# Changes to a nanobody designed against an archaeal TusA family protein

The target was a sulfurtransferase TusA family protein from Archaea.

Target sequence: MNIIDVRGDICPVPLLKCVKEIKKMKKGEILVVISDHPPAKRSIPIEMTEQGHKFKIYEKGPEFKIEIVVS

Starting nanobody, numbered sequentially along the chain: QVQLVESGGGLVQAGGSLRLSCAVSGRTFSVQLVGWFRQAPGKEREFVAGIVWEAGFSYVADSAKGRFTISRDNAKNSVYLQMDSLKPEDTALYYCAAQVPRDVLKVENDGYYDYWGQGTQVTVSS

Predicted complex (target, then binder):
Amino acid sequence: MNIIDVRGDICPVPLLKCVKEIKKMKKGEILVVISDHPPAKRSIPIEMTEQGHKFKIYEKGPEFKIEIVVS
Amino acid sequence: QVQLVESGGGLVQAGGSLRLSCAVSGRTFSVQLVGWFRQAPGKEREFVAGIVWEAGFSYVADSAKGRFTISRDNAKNSVYLQMDSLKPEDTALYYCAAQVPRDVLKVENDGYYDYWGQGTQVTVSS
């Protein structure tokens, strides 16, 4: 399980860091993206869906995490 | 310049509970992830649970899921491992460890942890 903490980053940085890290990962590995930037809550799932990865979103106050299973 | 001190270990009967504490001191603003690891005699050190310091998201290893809970107390700069339904196979030296900010945090990989405590012994008897 790898975590990237992109709190404080704004579009497109959360998505770019997410895509960059996924390219280094193997099928079945889990990436967790922690963000406080609401637009990333839509843009990251859109890209993960296009790449065929499964994901879940969990919220905690102003922050959220996206757990992505690399396919 | 981060220091970690574990406490709360001891001898407990199977089915019992213990609460481990990890006091974090020094440059605590440099701590991003705190993890608990354990090492039994003759075994490799293994991940038990971790918590993201500021955000409070937590992760528990499959072997401890449903039995162990990790939490933090920001006012005391402390992380806790509540261990319930203890089994003899939980007997080990328990360490807390911290990762500083980096591009990628690896939760289960002990080689990614920058600071380590001295450990606290947990012994579970039948």

All structures and binding outcomes described here were computed predictions for each variant, and none was measured.

## Round 1: L105F

If tested, L105F should come out behind the starting design. Leu105, in the binder's CDR3, lay against target Ile3 and shared a backbone hydrogen bond with it. With phenylalanine there, the nanobody could not be placed reliably on the target. The larger, rigid ring may have fitted poorly where the backbones paired. The starting sequence remained the working design.

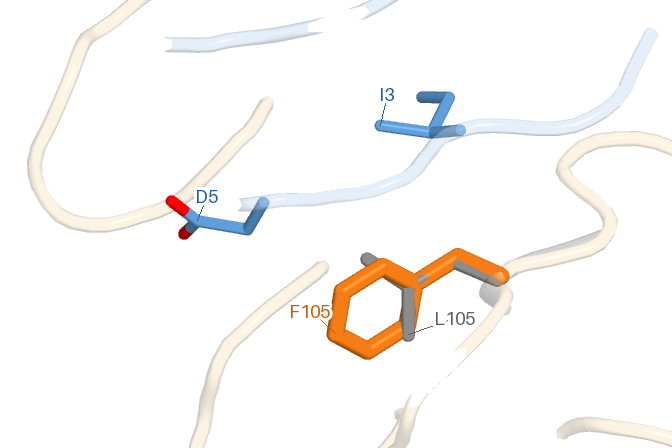
L105F beside target Ile3 and Asp5, with the old side chain in gray, the new one in orange and target residues in blue. The close-ups each come from a single predicted structure, whose polar contacts are dashed; the text goes by what most predictions agree on, which may be fewer bonds.

## Round 2: A55V

With A55V, the complex was predicted to form far more readily. Ala55, in CDR2, only grazed target Arg7, Ile34, Lys60 and Glu63, whereas valine settled against Arg7, Ile34 and Glu63. Its added methyl groups probably filled space between the isoleucine and the carbon stems of the charged side chains, which also offer nonpolar surface. A55V entered the working design.

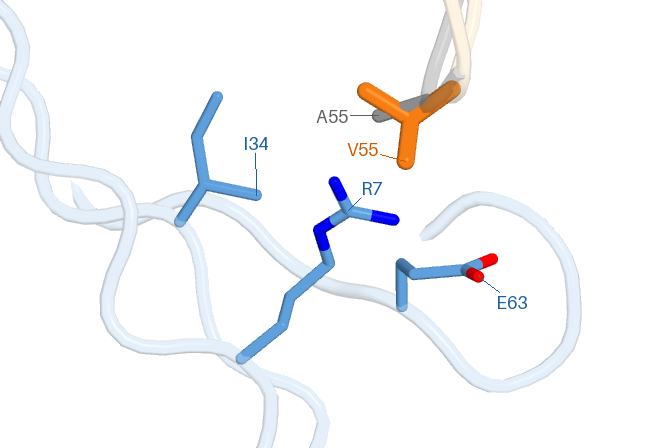
A55V with target Arg7, Ile34 and Glu63.

## Round 3: G56R

Introducing G56R gave much looser predicted binding. Gly56 in CDR2 hydrogen-bonded through its backbone to target Lys60, and arginine kept that bond, so the contacts did not explain the loss. A long, positive side chain may have been unwelcome near the lysine. Glycine was retained.

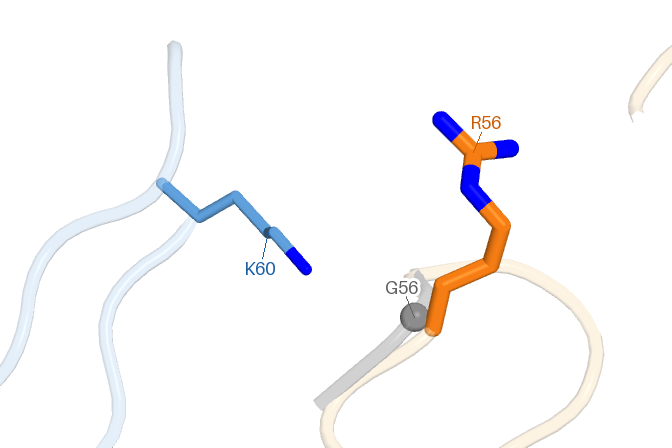
G56R with target Lys60.

## Round 4: F57Y+L105S

The prediction for F57Y+L105S was greatly impaired binding. Binder Phe57 had rested on target Ile34, Lys60, Phe64 and Lys65, and binder Leu105 on target Ile3, but the variant had no dependable bound arrangement. Both changes brought hydroxyl groups into packing positions, and serine also removed nonpolar bulk. Their effects could not be separated, and neither was kept.

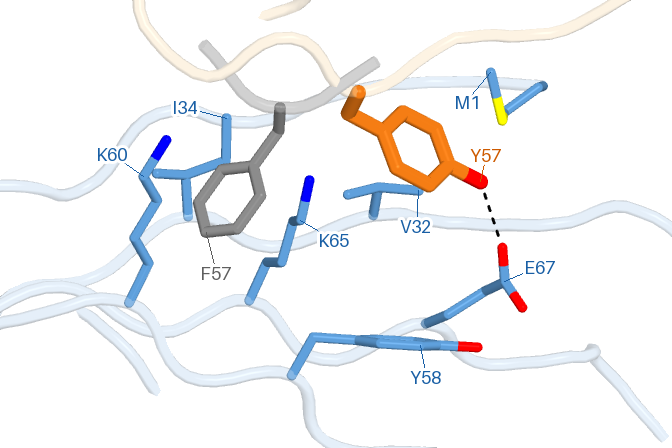
F57Y among target residues including Ile34, Tyr58, Lys60 and Lys65.

## Round 5: Q99E

Q99E was modelled as a probable impairment. Neither glutamine nor glutamate at this CDR3 position made lasting contact with the target, leaving the result without a direct explanation. The added negative charge might have altered the loop's preferred shape. The change was dropped.

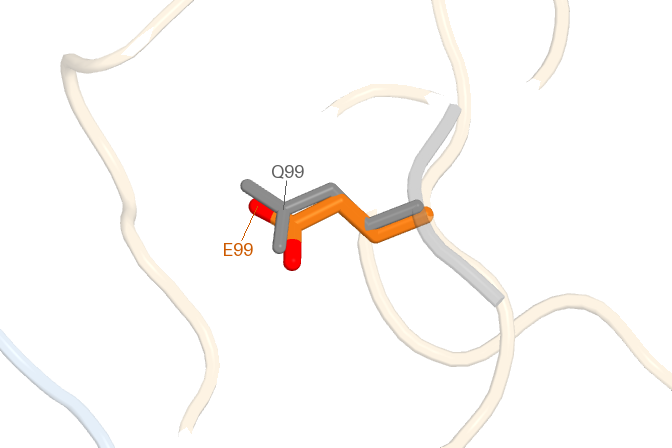
Q99E, with no target residue near enough to be drawn.

## Round 6: F57Y+V104N

In a test, F57Y+V104N would be expected to fall far behind the working design. Val104 in CDR3 had nestled against target Asn2, Ile4 and Glu21, while binder Phe57 covered the patch around target Ile34. No trustworthy complex emerged for the variant. Polar asparagine may have replaced valine poorly, but F57Y, also present in round 4, could equally have contributed. Both changes were discarded.

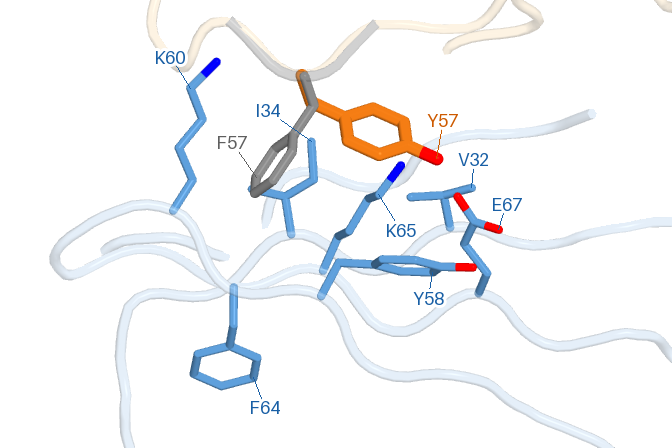
F57Y, with the variant laid onto the earlier design's pose, near target Ile34, Lys60, Phe64 and Lys65.

## Round 7: V52E

With V52E, the modelled complex formed less readily. Val52 in CDR2 leaned on target Ile34. Glutamate preserved that contact and formed a salt bridge with target Arg7, but also approached the like charge of target Asp5. Binder Phe57 gained contact with target Tyr58 and Glu59, while binder Gly56 lost its hydrogen bond to target Lys60. Repulsion and the cost of partly burying a charge plausibly outweighed the salt bridge, and valine stayed.

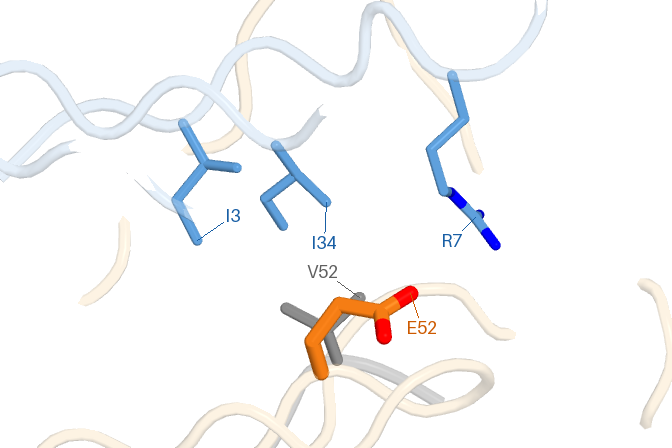
V52E with target Ile3, Arg7 and Ile34.

## Round 8: V104G

Introducing V104G loosened predicted binding sharply. Glycine removed the binder side chain that had met target Asn2, Ile4 and Glu21, and the nanobody's placement became uncertain. Lost packing and a more flexible CDR3 were both likely causes. Made alone, this change showed that Val104 mattered to the prediction, and it was not adopted.

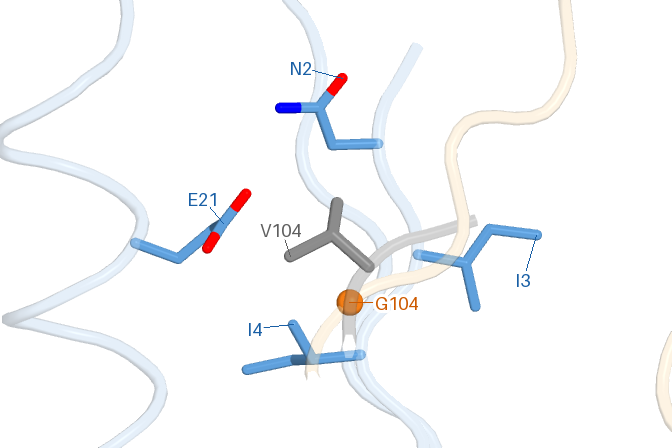
V104G with target Asn2, Ile3, Ile4 and Glu21.

## Round 9: G56D+F57L

The prediction for G56D+F57L was essentially unaltered binding, although the contacts shifted considerably. The backbone hydrogen bond from binder position 56 moved from target Lys60 to Lys65, and binder Leu57 lay on target Met1, Ile3 and Val32, away from the phenylalanine's patch. Binder Val55 gained target Lys65 but lost Arg7, binder Val52 left target Ile34, and binder Glu54 lost its salt bridge to target Arg7. CDR2 appeared to have found a comparable alternative fit, and the pair was not carried forward.

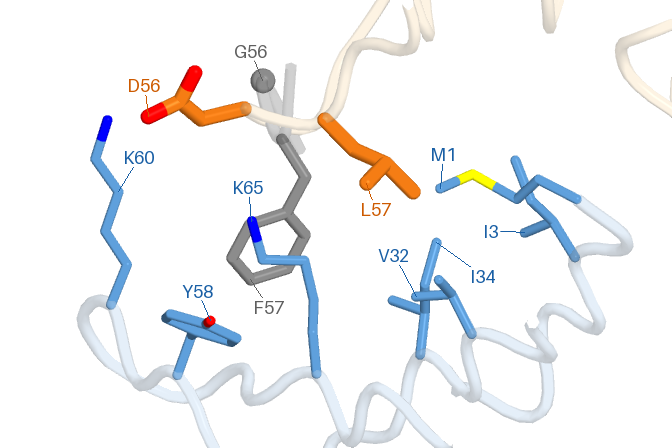
G56D+F57L with target Met1, Ile3, Val32, Ile34, Tyr58, Lys60 and Lys65.

## Round 10: P101D

P101D was computed to be a probable improvement. Neither residue at this CDR3 position engaged the target consistently. Elsewhere, binder Gln32 lost its hydrogen bond to target Asp5 and binder Tyr59 lost contact with target Val32, so the contacts did not account for the gain. Releasing proline's backbone constraint may have let the loop settle more favorably. P101D joined A55V in the working design.

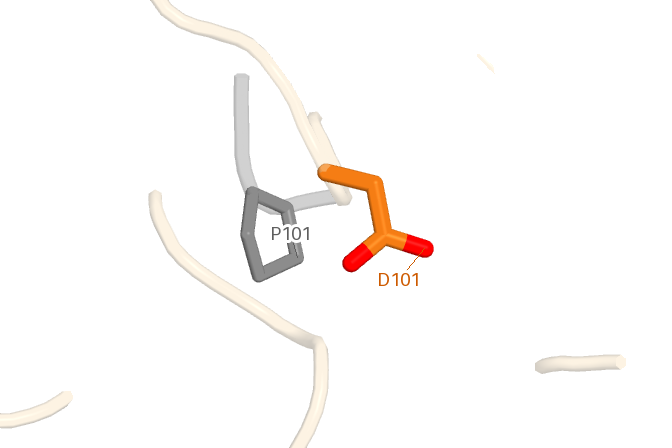
P101D, with no target residue close enough to appear.

## Round 11: Y59G+V104D

If tested, Y59G+V104D should trail the working design by a wide margin. Binder Tyr59 had covered target Met1 and Ile3, and binder Val104 had met target Asn2, Ile4 and Glu21. The variant yielded no reliable complex. Removing the aromatic ring and placing a negative charge near target Glu21 were each plausible causes, but neither was isolated. The pair was set aside.

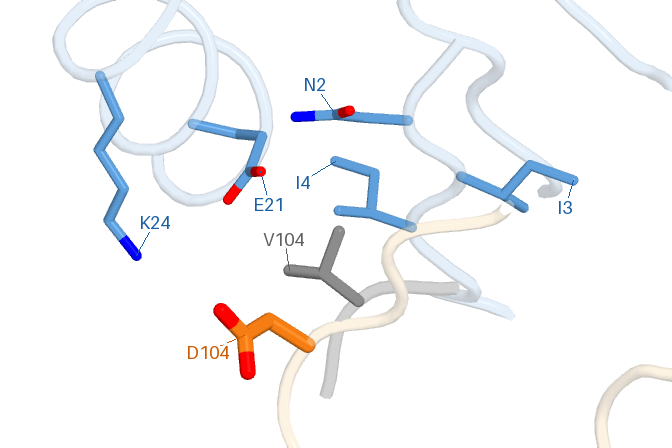
V104D with target Asn2, Ile3, Ile4, Glu21 and Lys24.

## Round 12: R102K

With R102K, the complex was predicted to form about as readily as before. Arg102 in CDR3 had no persistent partner on the target, and lysine found none either. An exchange that preserved positive charge at such a position presumably had little to disturb. The working design kept arginine in this round.

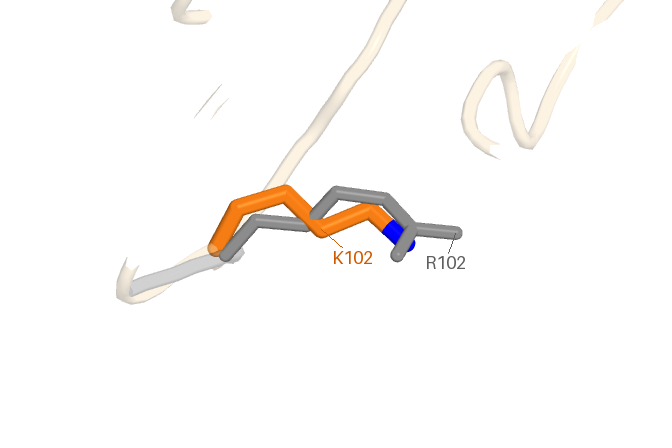
R102K, with no target residue within drawing distance.

## Round 13: V55L

Introducing V55L led to looser modelled binding. Like valine, leucine touched target Arg7, Ile34 and Glu63, and it added a backbone hydrogen bond to target Lys60. However, binder Glu54 no longer packed against target Arg7, nor binder Phe57 against target Phe64. The longer side chain probably displaced its neighbors from a site that alanine had underfilled. Valine was retained.

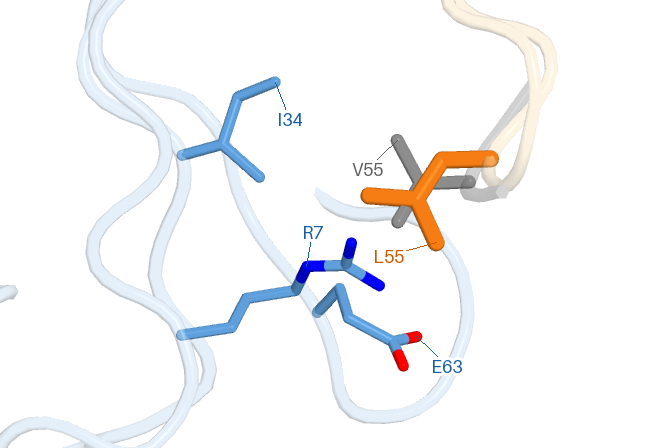
V55L with target Arg7, Ile34 and Glu63.

## Round 14: F57A+D103E

The computed result for F57A+D103E was severely impaired binding. Binder Phe57 had spanned target Ile34, Lys60, Phe64 and Lys65, whereas binder Asp103 merely brushed target Ile3 and Ile4. The variant could not be positioned with confidence. Loss of the ring seemed the likelier cause, though this round alone could not establish it. Neither change was kept.

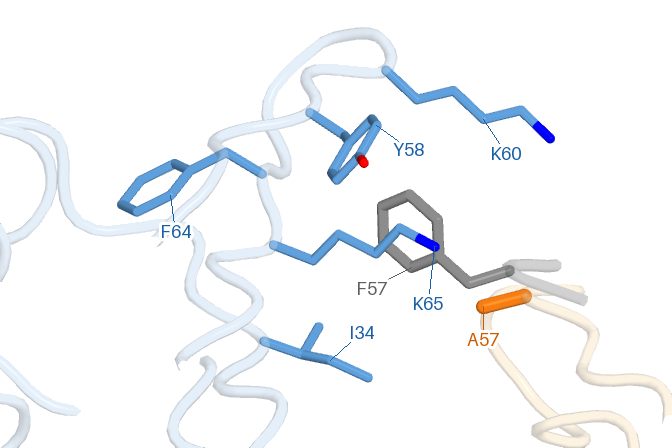
F57A with target Ile34, Tyr58, Lys60, Phe64 and Lys65.

## Round 15: Y59R

Y59R was modelled as a probable impairment, and a large one. Tyr59 in CDR2 lay across target Met1 and Ile3, while arginine held only Met1. A flexible, charged side chain was probably a poor substitute for a ring on this nonpolar patch, and nearby target Lys65 may have repelled it. Tyrosine stayed.

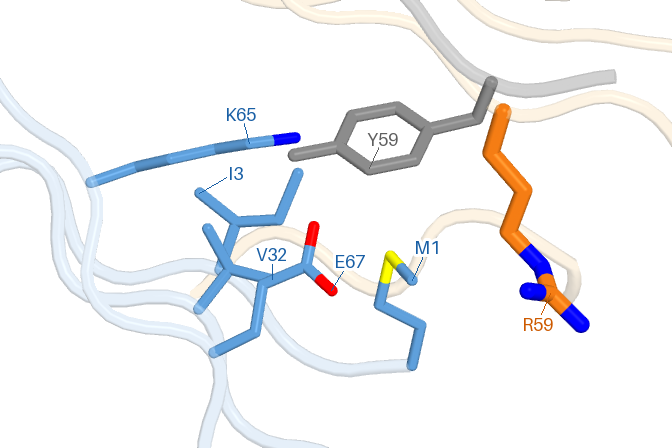
Y59R with target Met1, Ile3, Val32, Lys65 and Glu67.

## Round 16: F57W+R102K

In a test, F57W+R102K would be expected to come out ahead of the working design. Binder Trp57 kept the phenylalanine's contacts with target Ile34, Lys60 and Lys65, gave up target Phe64, and reached target Tyr58 and Glu59. Binder Lys102 made no sustained contact. Because R102K alone had been neutral in the same background, the gain probably came from the broader indole ring lying along the target's strand. Both changes were carried forward.

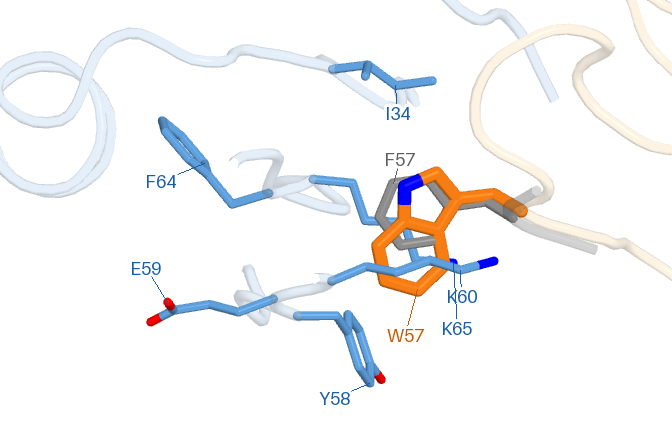
F57W with target Ile34, Tyr58, Glu59, Lys60, Phe64 and Lys65.

## Round 17: D103E

With D103E, the modelled complex formed about as readily. Glutamate, like aspartate, only skimmed target Ile3 and Ile4 from CDR3, so its extra length apparently added nothing. This supported F57A as the cause of the loss in round 14, although the background had since changed. Aspartate remained.

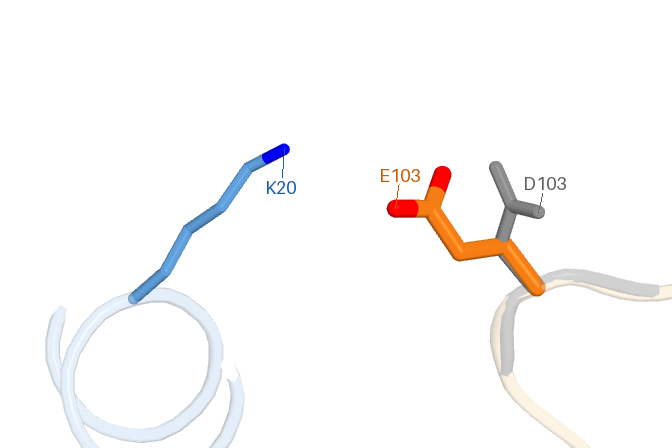
D103E with target Lys20.

## Round 18: D103G

Introducing D103G left predicted binding roughly steady. Glycine kept the same marginal contact with target Ile3 and Ile4. The acidic side chain therefore seemed dispensable, unlike that of neighboring binder Val104, where glycine had been very costly. The working design was unchanged.

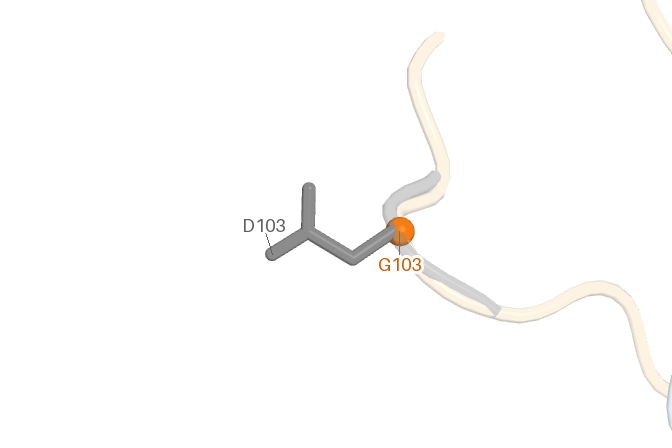
D103G, with no target residue near enough to be shown.

## Round 19: V55T

The prediction for V55T was impaired binding. In the working design, Val55 lay against target Arg7 and Glu63 and made a backbone hydrogen bond to target Lys60. Threonine reproduced these contacts, so they did not explain the difference. It resembles valine in shape but trades a methyl for a hydroxyl, which may have been costly to shield from water. Valine was kept.

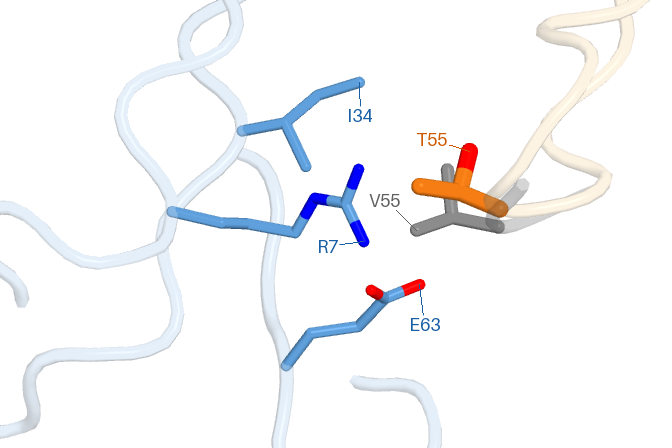
V55T with target Arg7, Ile34 and Glu63.

## The design carrying A55V+F57W+P101D+R102K

The best design overall combined A55V+F57W+P101D+R102K. Its predicted binding was far better than that of the starting nanobody, and its interface was modelled with confidence.

Final sequence: QVQLVESGGGLVQAGGSLRLSCAVSGRTFSVQLVGWFRQAPGKEREFVAGIVWEVGWSYVADSAKGRFTISRDNAKNSVYLQMDSLKPEDTALYYCAAQVDKDVLKVENDGYYDYWGQGTQVTVSS

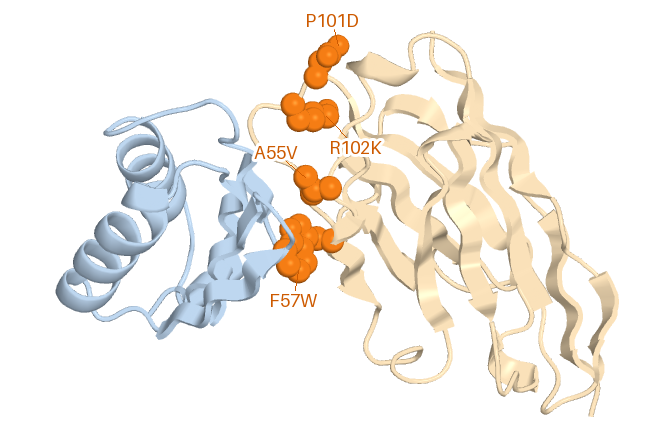
The whole final complex, with the target in pale blue, the binder in pale orange and the side chains of A55V+F57W+P101D+R102K as orange spheres.

The predictions favored a binder whose CDR3 paired with the target's amino terminus. Binder Leu105 and Val107 formed backbone hydrogen bonds with target Ile3 and Met1, respectively, and binder Glu108 also bonded to the Met1 backbone. Aliphatic side chains suited this stretch, with valine preferred at binder position 104 and leucine at 105. Positions 102 and 103 tolerated the substitutions tried, while Gln99 and Asp101 were preferred without steady target contact.

In CDR2, the predictions favored nonpolar side chains matched to the available space: valine at 52 against target Ile34, valine at 55 against target Arg7 and Glu63, a broad aromatic ring at 57, probably best supplied by tryptophan, and tyrosine at 59 over target Met1 and Ile3. Binder Glu54 added a salt bridge to target Arg7, and the backbone at binder positions 55 and 56 bonded to target Lys60. The binder changes to avoid, on these predictions, were a negative charge at 52, arginine at 56 or 59, a smaller, longer or more polar residue at 55, phenylalanine at 105, and stripping away the side chain at 104 or, most likely, at 57.